Side-chain preferences of a nanobody against a YdaS family helix-turn-helix protein

The surface covered by the nanobody lay mainly near the N-terminus of the target, a YdaS family helix-turn-helix protein. It comprised parts of the first two helices and their adjoining loops, together with the end of a later helix and the loop after it.

Target sequence: MNLLEFIKPLDKNALQALATRCDTTPGQLKQVAYGNRRANAALAIALDRETSGVVTCEETRPDIDWAYLRNSPASGETPDASRRPLRRRGERRGEDRRQSERRSGDRRA

Starting nanobody sequence: EVQLVESGGGLVQPGGSLRLSCTTSTSGYSIILEGWYRQAPGKQRELVASIFVNDSTYYADSMKGRFTISRDNARNTVFLEMNNLTTEDTAVYYCNAILISTRGDFATYWGQGTQVTVSS

Computed backbone of the complex, before any changes:
């Protein structure tokens, strides 16, 4: 689920509570949700944590190589996700299938 | 006090169907979102489906078309209808609720889990 889908049904109090848990503001969450601002990695992680994985960090920041981070020792190599999905970095267009990664999903025959 | 009680799990043959139920009792909390998660042996818990208090729904891509989440607001019960089950659907299924307290804090609660086994 993306952030906009998650927050749209929330009333003012629920949105404020989420924002407080994520160490941000309702305004910042709305700016990120509508695409006017990109969440930093810390906010993407907080949203994943505080929504029980409904709004994943992969959904919020698809340009970050979260799979690499999850499989790495704790090191300083990684807030910059441009490394792994380099061929499709930044704002990825939908589910477009590319050979840029060993897309196991793409090979579903 | 918050309690989530799952029921409806069991043994079913491949291609079969099951309906899971989760009854939520709350005191001092408002429900924001309810959902179903599952955890197969040796795997991480994964989201299956979610339903908001306004009845909007979300499904994980792998569940789309086979599973249906719904709610009976009169009974505070959320259902997961599972169809065309395969052995890969064998897991413990957990009900989850995201709530807001009267103090405005998010809280999450998990049910005890109900076993679903799909085998011939």
């Amino acid at each position: 689920m993306n952030l906009l889908e998650f927050i749209k049904p929330l009333d003012k109090n629920a949105l404020q509570a989420l924002a407080t848990r994520c160490d941000t503001t309702p305004g910042q969450l709305k700016q990120v949700a509508y695409g006017n601002r990109r969440a930093n990695a810390a906010l993407a992680i907080a949203l994943d944590r505080e929504t029980s994985g409904v709004v994943t960090c992969e959904e919020t920041r698809p340009d970050i190589d979260w799979a690499y981070l999850r499989n790495s020792p704790a090191s300083g190599e990684t807030p910059d996700a441009s490394r792994r999905p380099l061929r499709r970095r930044g704002e990825r267009r939908g589910e477009d299938r590319r050979q840029s990664e060993r897309r196991s999903g793409d090979r579903r025959a | 006090e918050v309690q989530l009680v799952e029921s409806g799990g069991g043994l079913v043959q491949p291609g079969g169907s099951l309906r899971l139920s989760c009854t939520t009792s709350t005191s001092g909390y408002s429900i924001i979102l309810e959902g179903w998660y599952r955890q197969a042996p040796g795997k991480q818990r994964e989201l299956v489906a979610s339903i908001f208090v306004n009845d909007s729904t979300y499904y994980a891509d792998s569940m789309k078309g086979r599973f249906t989440i719904s709610r009976d607001n009169a009974r505070n019960t959320v259902f997961l209808e599972m169809n065309n089950l395969t052995t890969e659907d064998t897991a413990v299924y957990y009900c989850n609720a995201i709530l807001i307290s009267t103090r405005g804090d998010f809280a999450t609660y998990w049910g005890q889990g109900t076993q679903v086994t799909v085998s011939s």

However plausible, the structures and binding effects described here were computed, not measured. Residues are numbered sequentially along each chain, not by an antibody convention.

In the starting model, the binder's CDR2 covered target Met1, Phe6 and Pro9, while CDR1 met target Phe6, Ala14 and Val54. CDR3 lay along the target helix from Asn13 to Arg21 and reached Thr51. In the binder framework, Tyr37 hydrogen-bonded to the backbone of target Ser52, and Leu47 rested on target Val54. Each design was made from, and compared with, the best sequence so far, called the baseline.

Design 1 introduced L33W+F52I+N96T+F106V. Binder Leu33 had contacted target Phe6 and Val54, Phe52 had covered target Met1, Phe6 and Pro9, Asn96 had grazed target Ser52, and Phe106 had lain against target Ala17, Leu18 and Arg21. The design was predicted to bind worse. No reliable pose emerged, although the shorter, branched residues at 52 and 106 may have covered less hydrophobic surface.

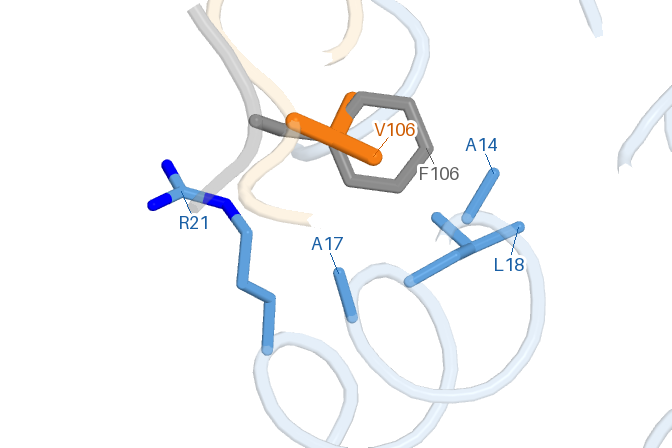
F106V is shown beside target Ala14, Ala17, Leu18 and Arg21, with the old side chain gray, the new one orange and the target residues blue. Each close-up shows one of several predicted models, with close polar atoms joined by dashes; the text follows the consensus of the predictions, so the two can differ.

In design 2, L33G+I100T removed the leucine over target Phe6 and Val54 and replaced the isoleucine against target Asn13, Ala14 and Ala17. Predicted binding was essentially unchanged, and the baseline was kept. Gly33 made no stable contact, Thr100 only brushed target Ala14, and binder Phe52 left target Pro9. The shifted pose may have compensated, since binder Asn96 and Trp110 engaged target Ser52 and Phe106 reached target Phe6.

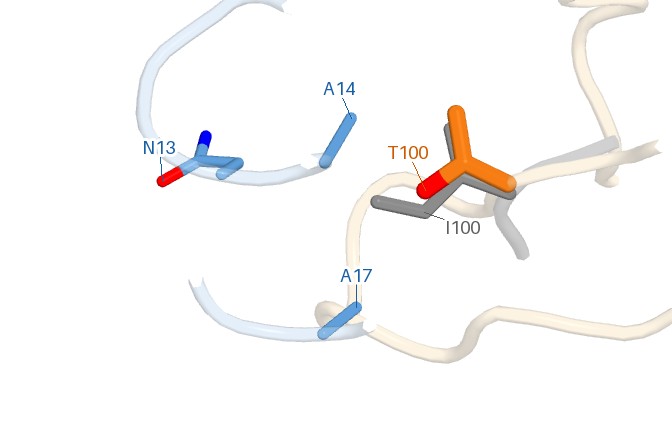
I100T is shown with target Asn13, Ala14 and Ala17.

Design 3 carried S50T+Y58G+I98Y+F106T. In the binder, Ser50 had grazed target Val54, Tyr58 had covered target Met1, Ile98 had met target Thr51, and Phe106 had occupied the target's Ala17, Leu18 and Arg21 patch. The combination was predicted to impair binding severely. The binder could not be placed with confidence, plausibly because aromatic cover was removed at both 58 and 106.

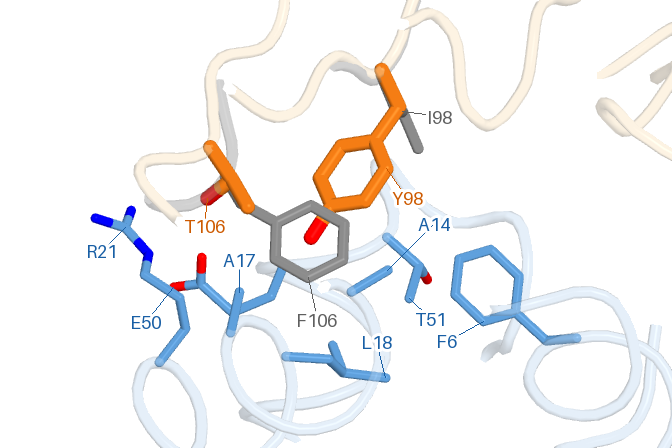
F106T and I98Y are shown near target Phe6, Ala17, Leu18, Arg21 and Thr51.

Design 4, S50T+N96K, altered binder residues that lightly touched target Val54 and Ser52, respectively. It was predicted to destabilize the complex. With no dependable pose, one can only suggest that the larger side chains, particularly the charged lysine, fitted poorly against this loop.

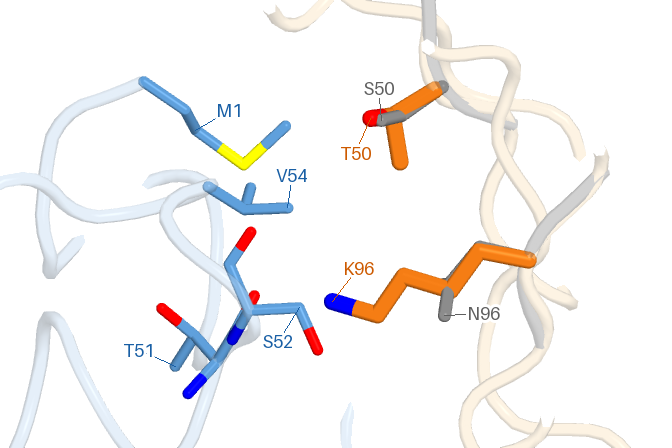
N96K and S50T appear with target Met1, Thr51, Ser52 and Val54.

Design 5 made Y58W+F106L, replacing the tyrosine on target Met1 and the phenylalanine on target Ala17, Leu18 and Arg21. It was predicted to bind better and became the baseline. Both new residues kept the partners of the old ones. Leucine may have fitted the helix face more closely, or tryptophan covered the methionine more fully, but the effects could not be separated.

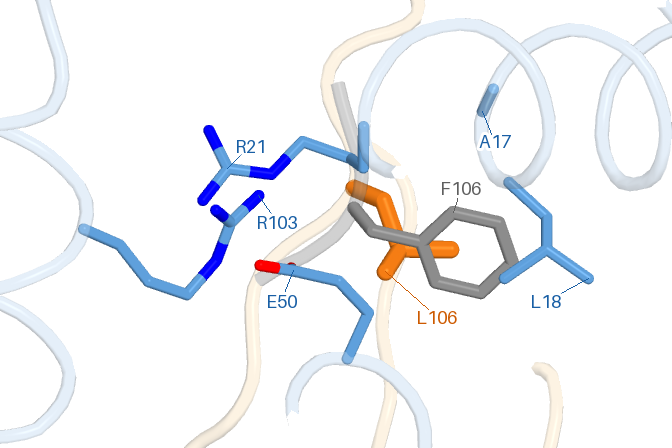
F106L is shown against target Ala17, Leu18 and Arg21.

Design 6 combined I32L+F52M+N54Q+G104K. Binder Ile32 had contacted target Ala14, and Phe52 target Met1, Phe6 and Pro9, while binder Asn54 and Gly104 had skimmed target Pro9 and Ala17, respectively. These substitutions were predicted to impair binding. In a shifted pose, Met52 kept the same partners, Leu32 moved to target Leu10, and Lys104 hydrogen-bonded to target Asn13. Gln54 disengaged, however, and Ile98 lost a contact it had acquired with target Phe6, which perhaps outweighed the new bond.

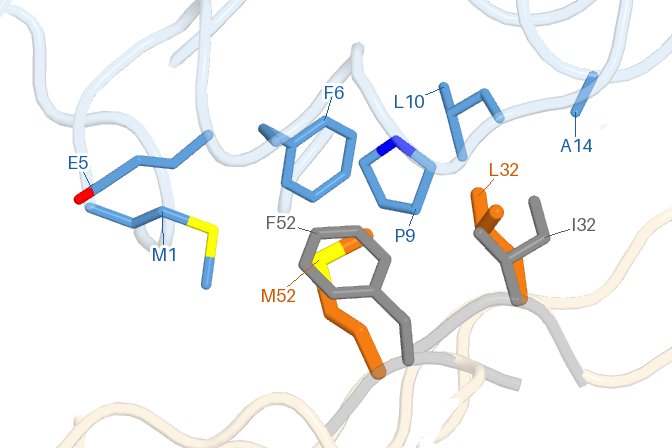
F52M and I32L are shown with target Met1, Phe6, Pro9, Leu10 and Ala14.

In design 7, F52L+N54Q+T108I+Y109K changed the same CDR2 pair, along with binder Thr108, which had brushed target Glu50 and Ser52, and Tyr109, which had no regular partner. The design was predicted to bind worse. The pose moved, leaving Leu52 on target Met1, Phe6 and Pro9, Gln54 on target Pro9, Ile108 on target Glu50 and Lys109 free. Like methionine, leucine may have reached the N-terminal patch without matching the fit of a flat phenyl ring.

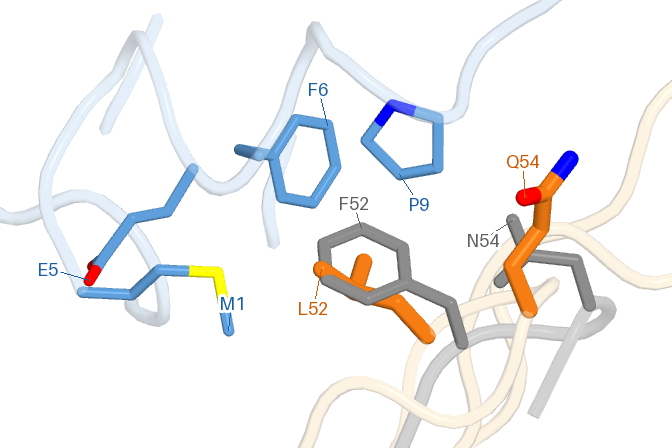
F52L and N54Q appear beside target Met1, Glu5, Phe6 and Pro9.

Design 8, I98L+L106E, replaced the isoleucine touching target Phe6 and Thr51 and the leucine on target Ala17, Leu18 and Arg21. It was predicted to destabilize the complex greatly, and no trustworthy pose was obtained. Although glutamate can pair with arginine, the cost of burying its charge against alanine and leucine probably dominated.

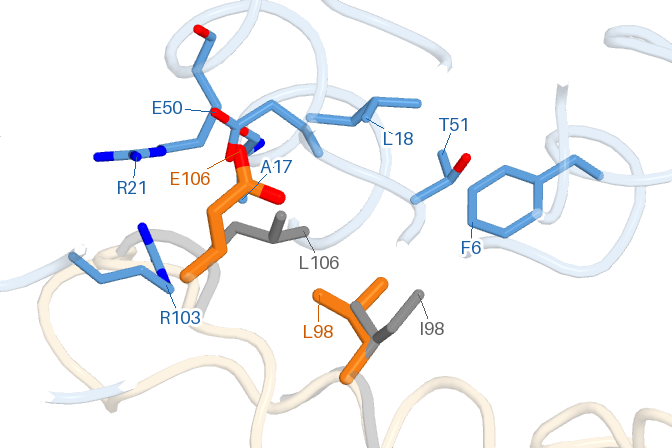
L106E and I98L are shown near target Phe6, Ala17, Leu18, Arg21 and Thr51.

Design 9 introduced L33F+W58L+N96H+I100F. Binder Leu33 had contacted target Phe6 and Val54, Trp58 target Met1, and Ile100 target Ala14 and Ala17, while Asn96 hydrogen-bonded to target Ser52 in this baseline. The variant was predicted to bind far worse. Its placement was uncertain, but several new rings could have crowded the interface, and histidine may have lost the hydrogen bond.

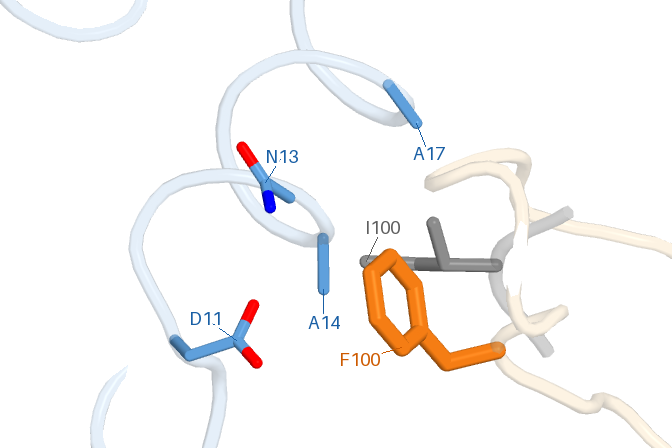
I100F is shown with target Asp11, Asn13, Ala14 and Ala17.

Design 10 carried L33I+F52Y+A107G+Y109F. Binder Leu33 and Phe52 had shared the hydrophobic surface around target Phe6, whereas Ala107 and Tyr109 had no persistent contacts. Together the substitutions were predicted to impair binding greatly. No clear pose was available to explain this, though an added hydroxyl at 52 or altered branching at 33 might have disturbed close packing.

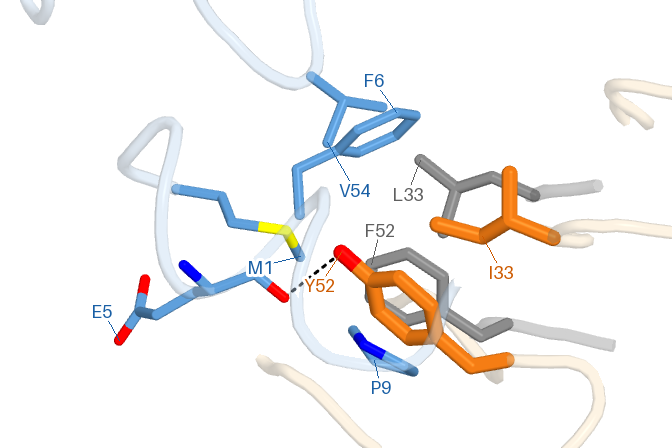
F52Y and L33I appear with target Met1, Phe6, Pro9 and Val54.

Design 11 combined L33F+W58Y+I100L+T108S. Binder Leu33 had met target Phe6 and Val54, Trp58 target Met1, and Ile100 target Ala14 and Ala17, while Thr108 had grazed target Glu50 and Ser52. The set was predicted to stabilize the complex and was carried forward. In an adjusted pose, Phe33 and the restored Tyr58 kept their predecessors' partners, Leu100 lay on target Asn13 and Ala14, and Ser108 hydrogen-bonded to target Ser52. Binder Asn54 settled on target Pro9, while Ile98 left target Phe6. The new bond and fuller packing at 33 may both have helped. Phe33 had also appeared in design 9, so that result probably depended on its companions.

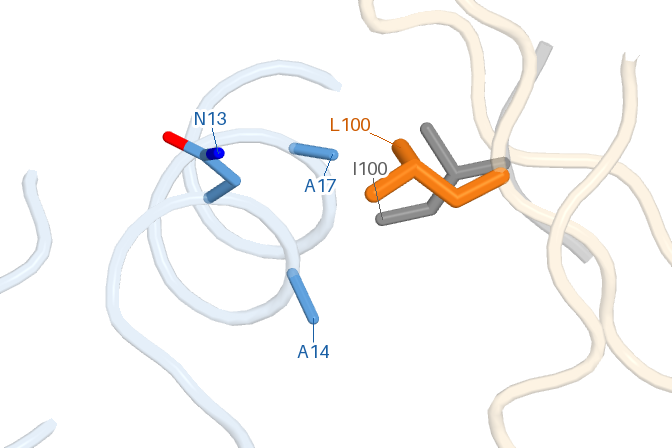
I100L is shown beside target Asn13, Ala14 and Ala17.

Design 12, D55G+T102R, changed two binder loop residues with no lasting target contact. It was predicted to bind much worse. The pose shifted, but neither new residue engaged the target, so the contacts did not explain the loss.

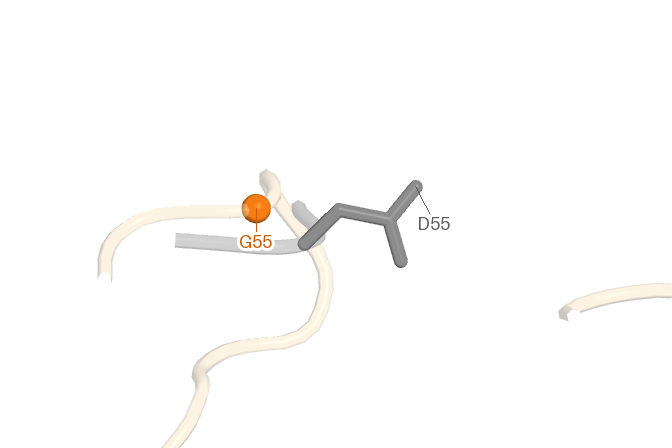
D55G is shown with no target residue close enough to be drawn.

In design 13, L100I+L106F restored the starting residues in place of the leucines on target Asn13 and Ala14 and on target Ala17, Leu18 and Arg21. The reversion was predicted to impair binding. Ile100 retained only target Ala14, while Phe106 kept its patch and, with Ile98, also reached target Phe6. Added contacts thus did not ensure improvement, and leucine apparently fitted better at one or both positions.

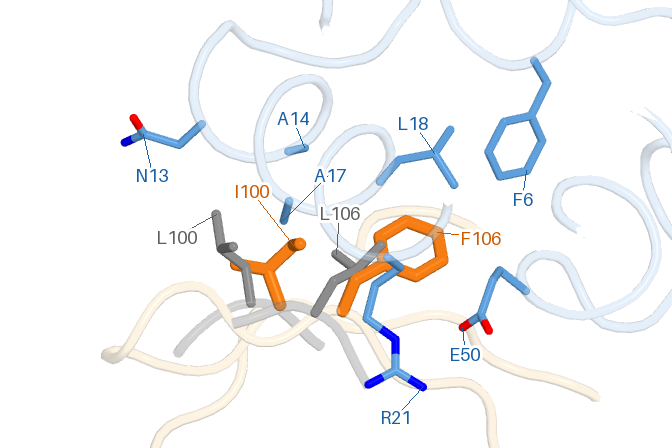
L106F and L100I appear with target Phe6, Asn13, Ala14, Ala17, Leu18 and Arg21.

Design 14 made Y29S+V53A, where binder Tyr29 had no steady partner and Val53 only skimmed target Pro9. The pair was predicted to improve binding and entered the baseline. Neither smaller residue held a target contact, and Leu100 lost target Ala14. The contacts offered no explanation, although an indirect effect on loop shape was possible.

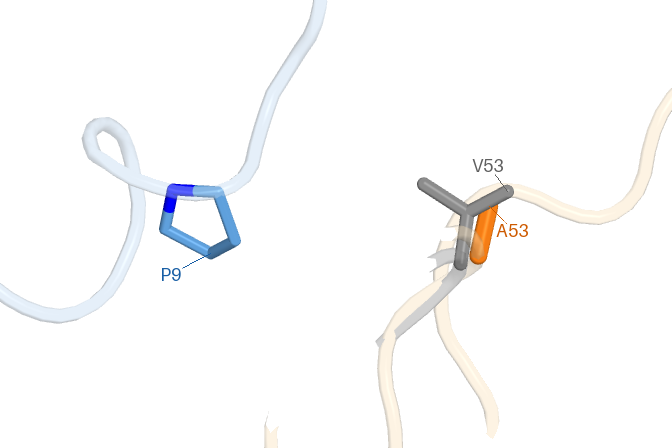
V53A is shown near target Pro9.

Design 15, F52H+L100I, replaced the phenylalanine now spanning target Met1, Phe6, Pro9 and Leu10 and the leucine on target Asn13. It was predicted to destabilize the complex severely. His52 hydrogen-bonded to the backbone of target Phe6 and kept all its partners except Leu10, which binder Ile32 took up. Ile100 moved to target Ala14 and Ala17, and Trp110 left target Ser52. A polar ring probably suited the hydrophobic patch poorly, though Ile100 may have shared the blame.

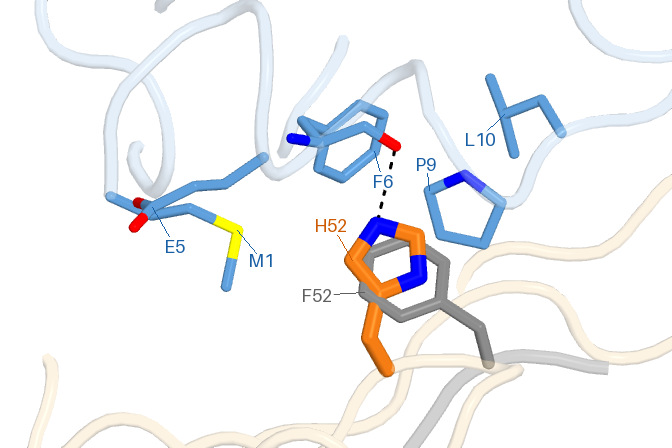
F52H is shown against target Met1, Phe6, Pro9 and Leu10.

Design 16 introduced I98M+S108R. Binder Ile98 had rested on target Thr51, and Ser108 had hydrogen-bonded to target Ser52. This design was predicted to bind worse. As the pose changed, Met98 moved to target Phe6 and Tyr58 bonded to the backbone of target Met1. Arg108 formed a salt bridge with target Glu50 and a hydrogen bond to the backbone of target Arg49, but also approached target Arg21. That repulsion and the lost serine bond may have outweighed the gains.

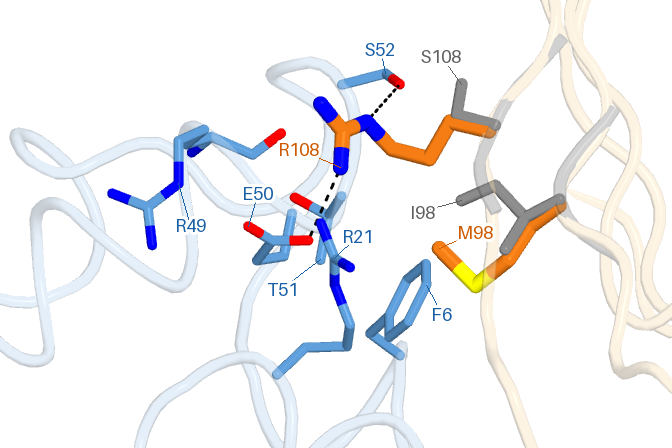
S108R and I98M appear with target Phe6, Arg21, Arg49, Glu50, Thr51 and Ser52.

In design 17, L100I+G104R altered the leucine on target Asn13 and the glycine just touching target Ala17. The substitutions were predicted to impair binding greatly. Ile100 contacted both target residues, Arg104 hydrogen-bonded to target Asn13, and binder Ser56 reached target Pro9. These contacts did not account for the decline, but CDR3 may have needed the backbone freedom of glycine or tolerated isoleucine less well.

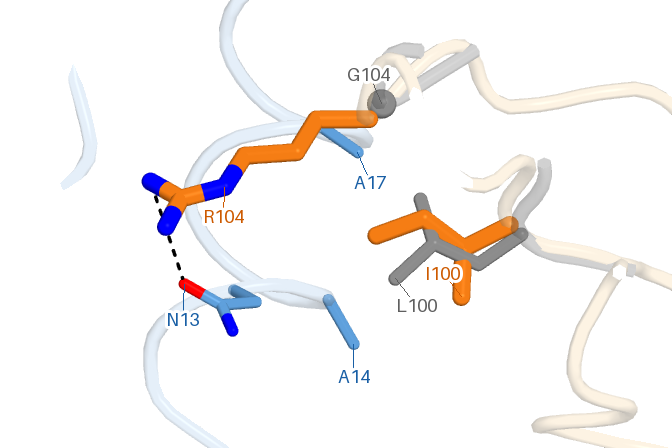
L100I and G104R are shown with target Asn13, Ala14 and Ala17.

Design 18 carried I98L+L100Y+L106Y+S108I. Binder Ile98 had met target Thr51, Leu100 target Asn13, Leu106 target Ala17, Leu18 and Arg21, and Ser108 target Ser52. It was predicted to bind far worse. Leu98 disengaged, Tyr100 merely grazed target Asp11, Tyr106 kept only target Ala17, and Ile108 lay on target Glu50. CDR3 had probably lost too much packing for a new bond between Tyr58 and the backbone of target Met1 to compensate.

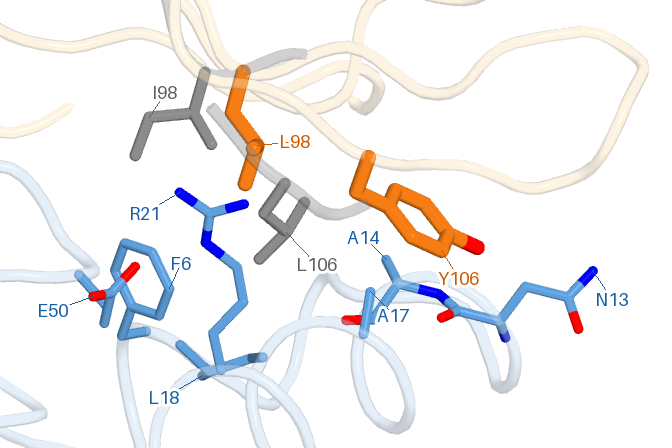
L106Y and I98L appear near target Phe6, Ala17, Leu18, Arg21 and Glu50.

Design 19, Y58K+S108R, replaced the tyrosine over target Met1 and the serine bonded to target Ser52. The pair was predicted to destabilize the complex greatly. No convincing pose was found, but exchanging aromatic packing and a compact hydrogen bond for long cationic side chains was a plausible cause.

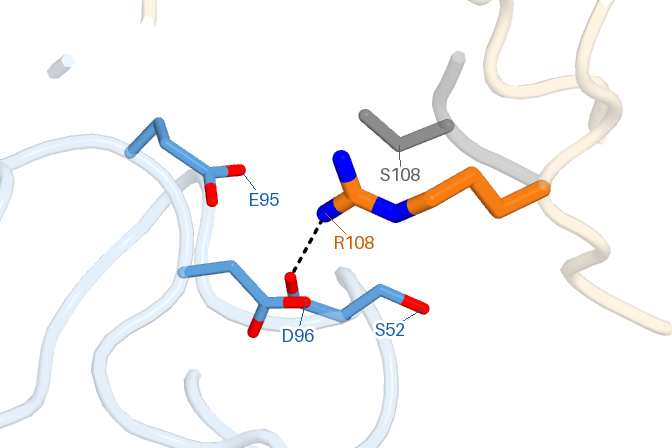
S108R is shown with target Ser52, Glu95 and Asp96.

The best sequence overall was design 14, which differed from the start by Y29S+L33F+V53A+I100L+F106L+T108S. It was predicted to bind far better than the starting nanobody, although its interface was modelled with only moderate confidence.

Final nanobody sequence: EVQLVESGGGLVQPGGSLRLSCTTSTSGSSIIFEGWYRQAPGKQRELVASIFANDSTYYADSMKGRFTISRDNARNTVFLEMNNLTTEDTAVYYCNAILLSTRGDLASYWGQGTQVTVSS

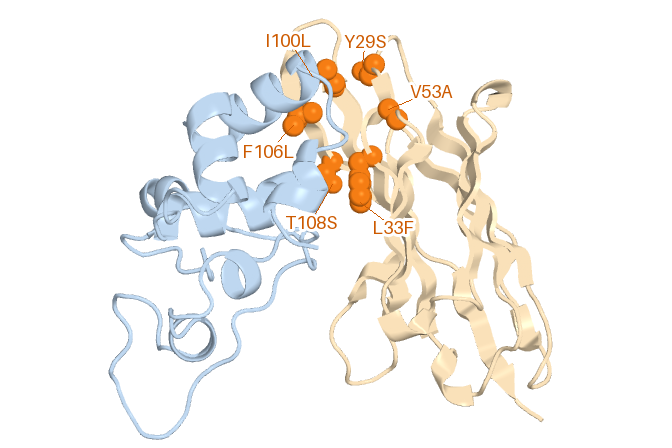
The whole final complex is shown with the target pale blue, the binder pale orange and the side chains that differ from the start as orange spheres.

Because no substitution was tested alone, the preferences at individual positions remained inferences. The predictions favored phenylalanine at binder position 52 over target Met1, Phe6, Pro9 and Leu10, another at 33 over target Phe6 and Val54, and tyrosine or tryptophan at 58 on target Met1. Along the second helix they favored leucines, at 100 beside target Asn13 and at 106 on target Ala17, Leu18 and Arg21, with Ile98 nearby on target Thr51. Target Ser52 served as the polar anchor, hydrogen-bonding with binder Tyr37, Asn96 and a small Ser108 while Trp110 lay against it.

The predictions disfavored designs that replaced binder Phe52 or Ile98, removed the ring at 58, put polar or charged residues at 106, or enlarged 96, 104 or 108. New hydrogen bonds and salt bridges did not by themselves secure better predicted binding, and loop residues with little or no target contact moved it in both directions.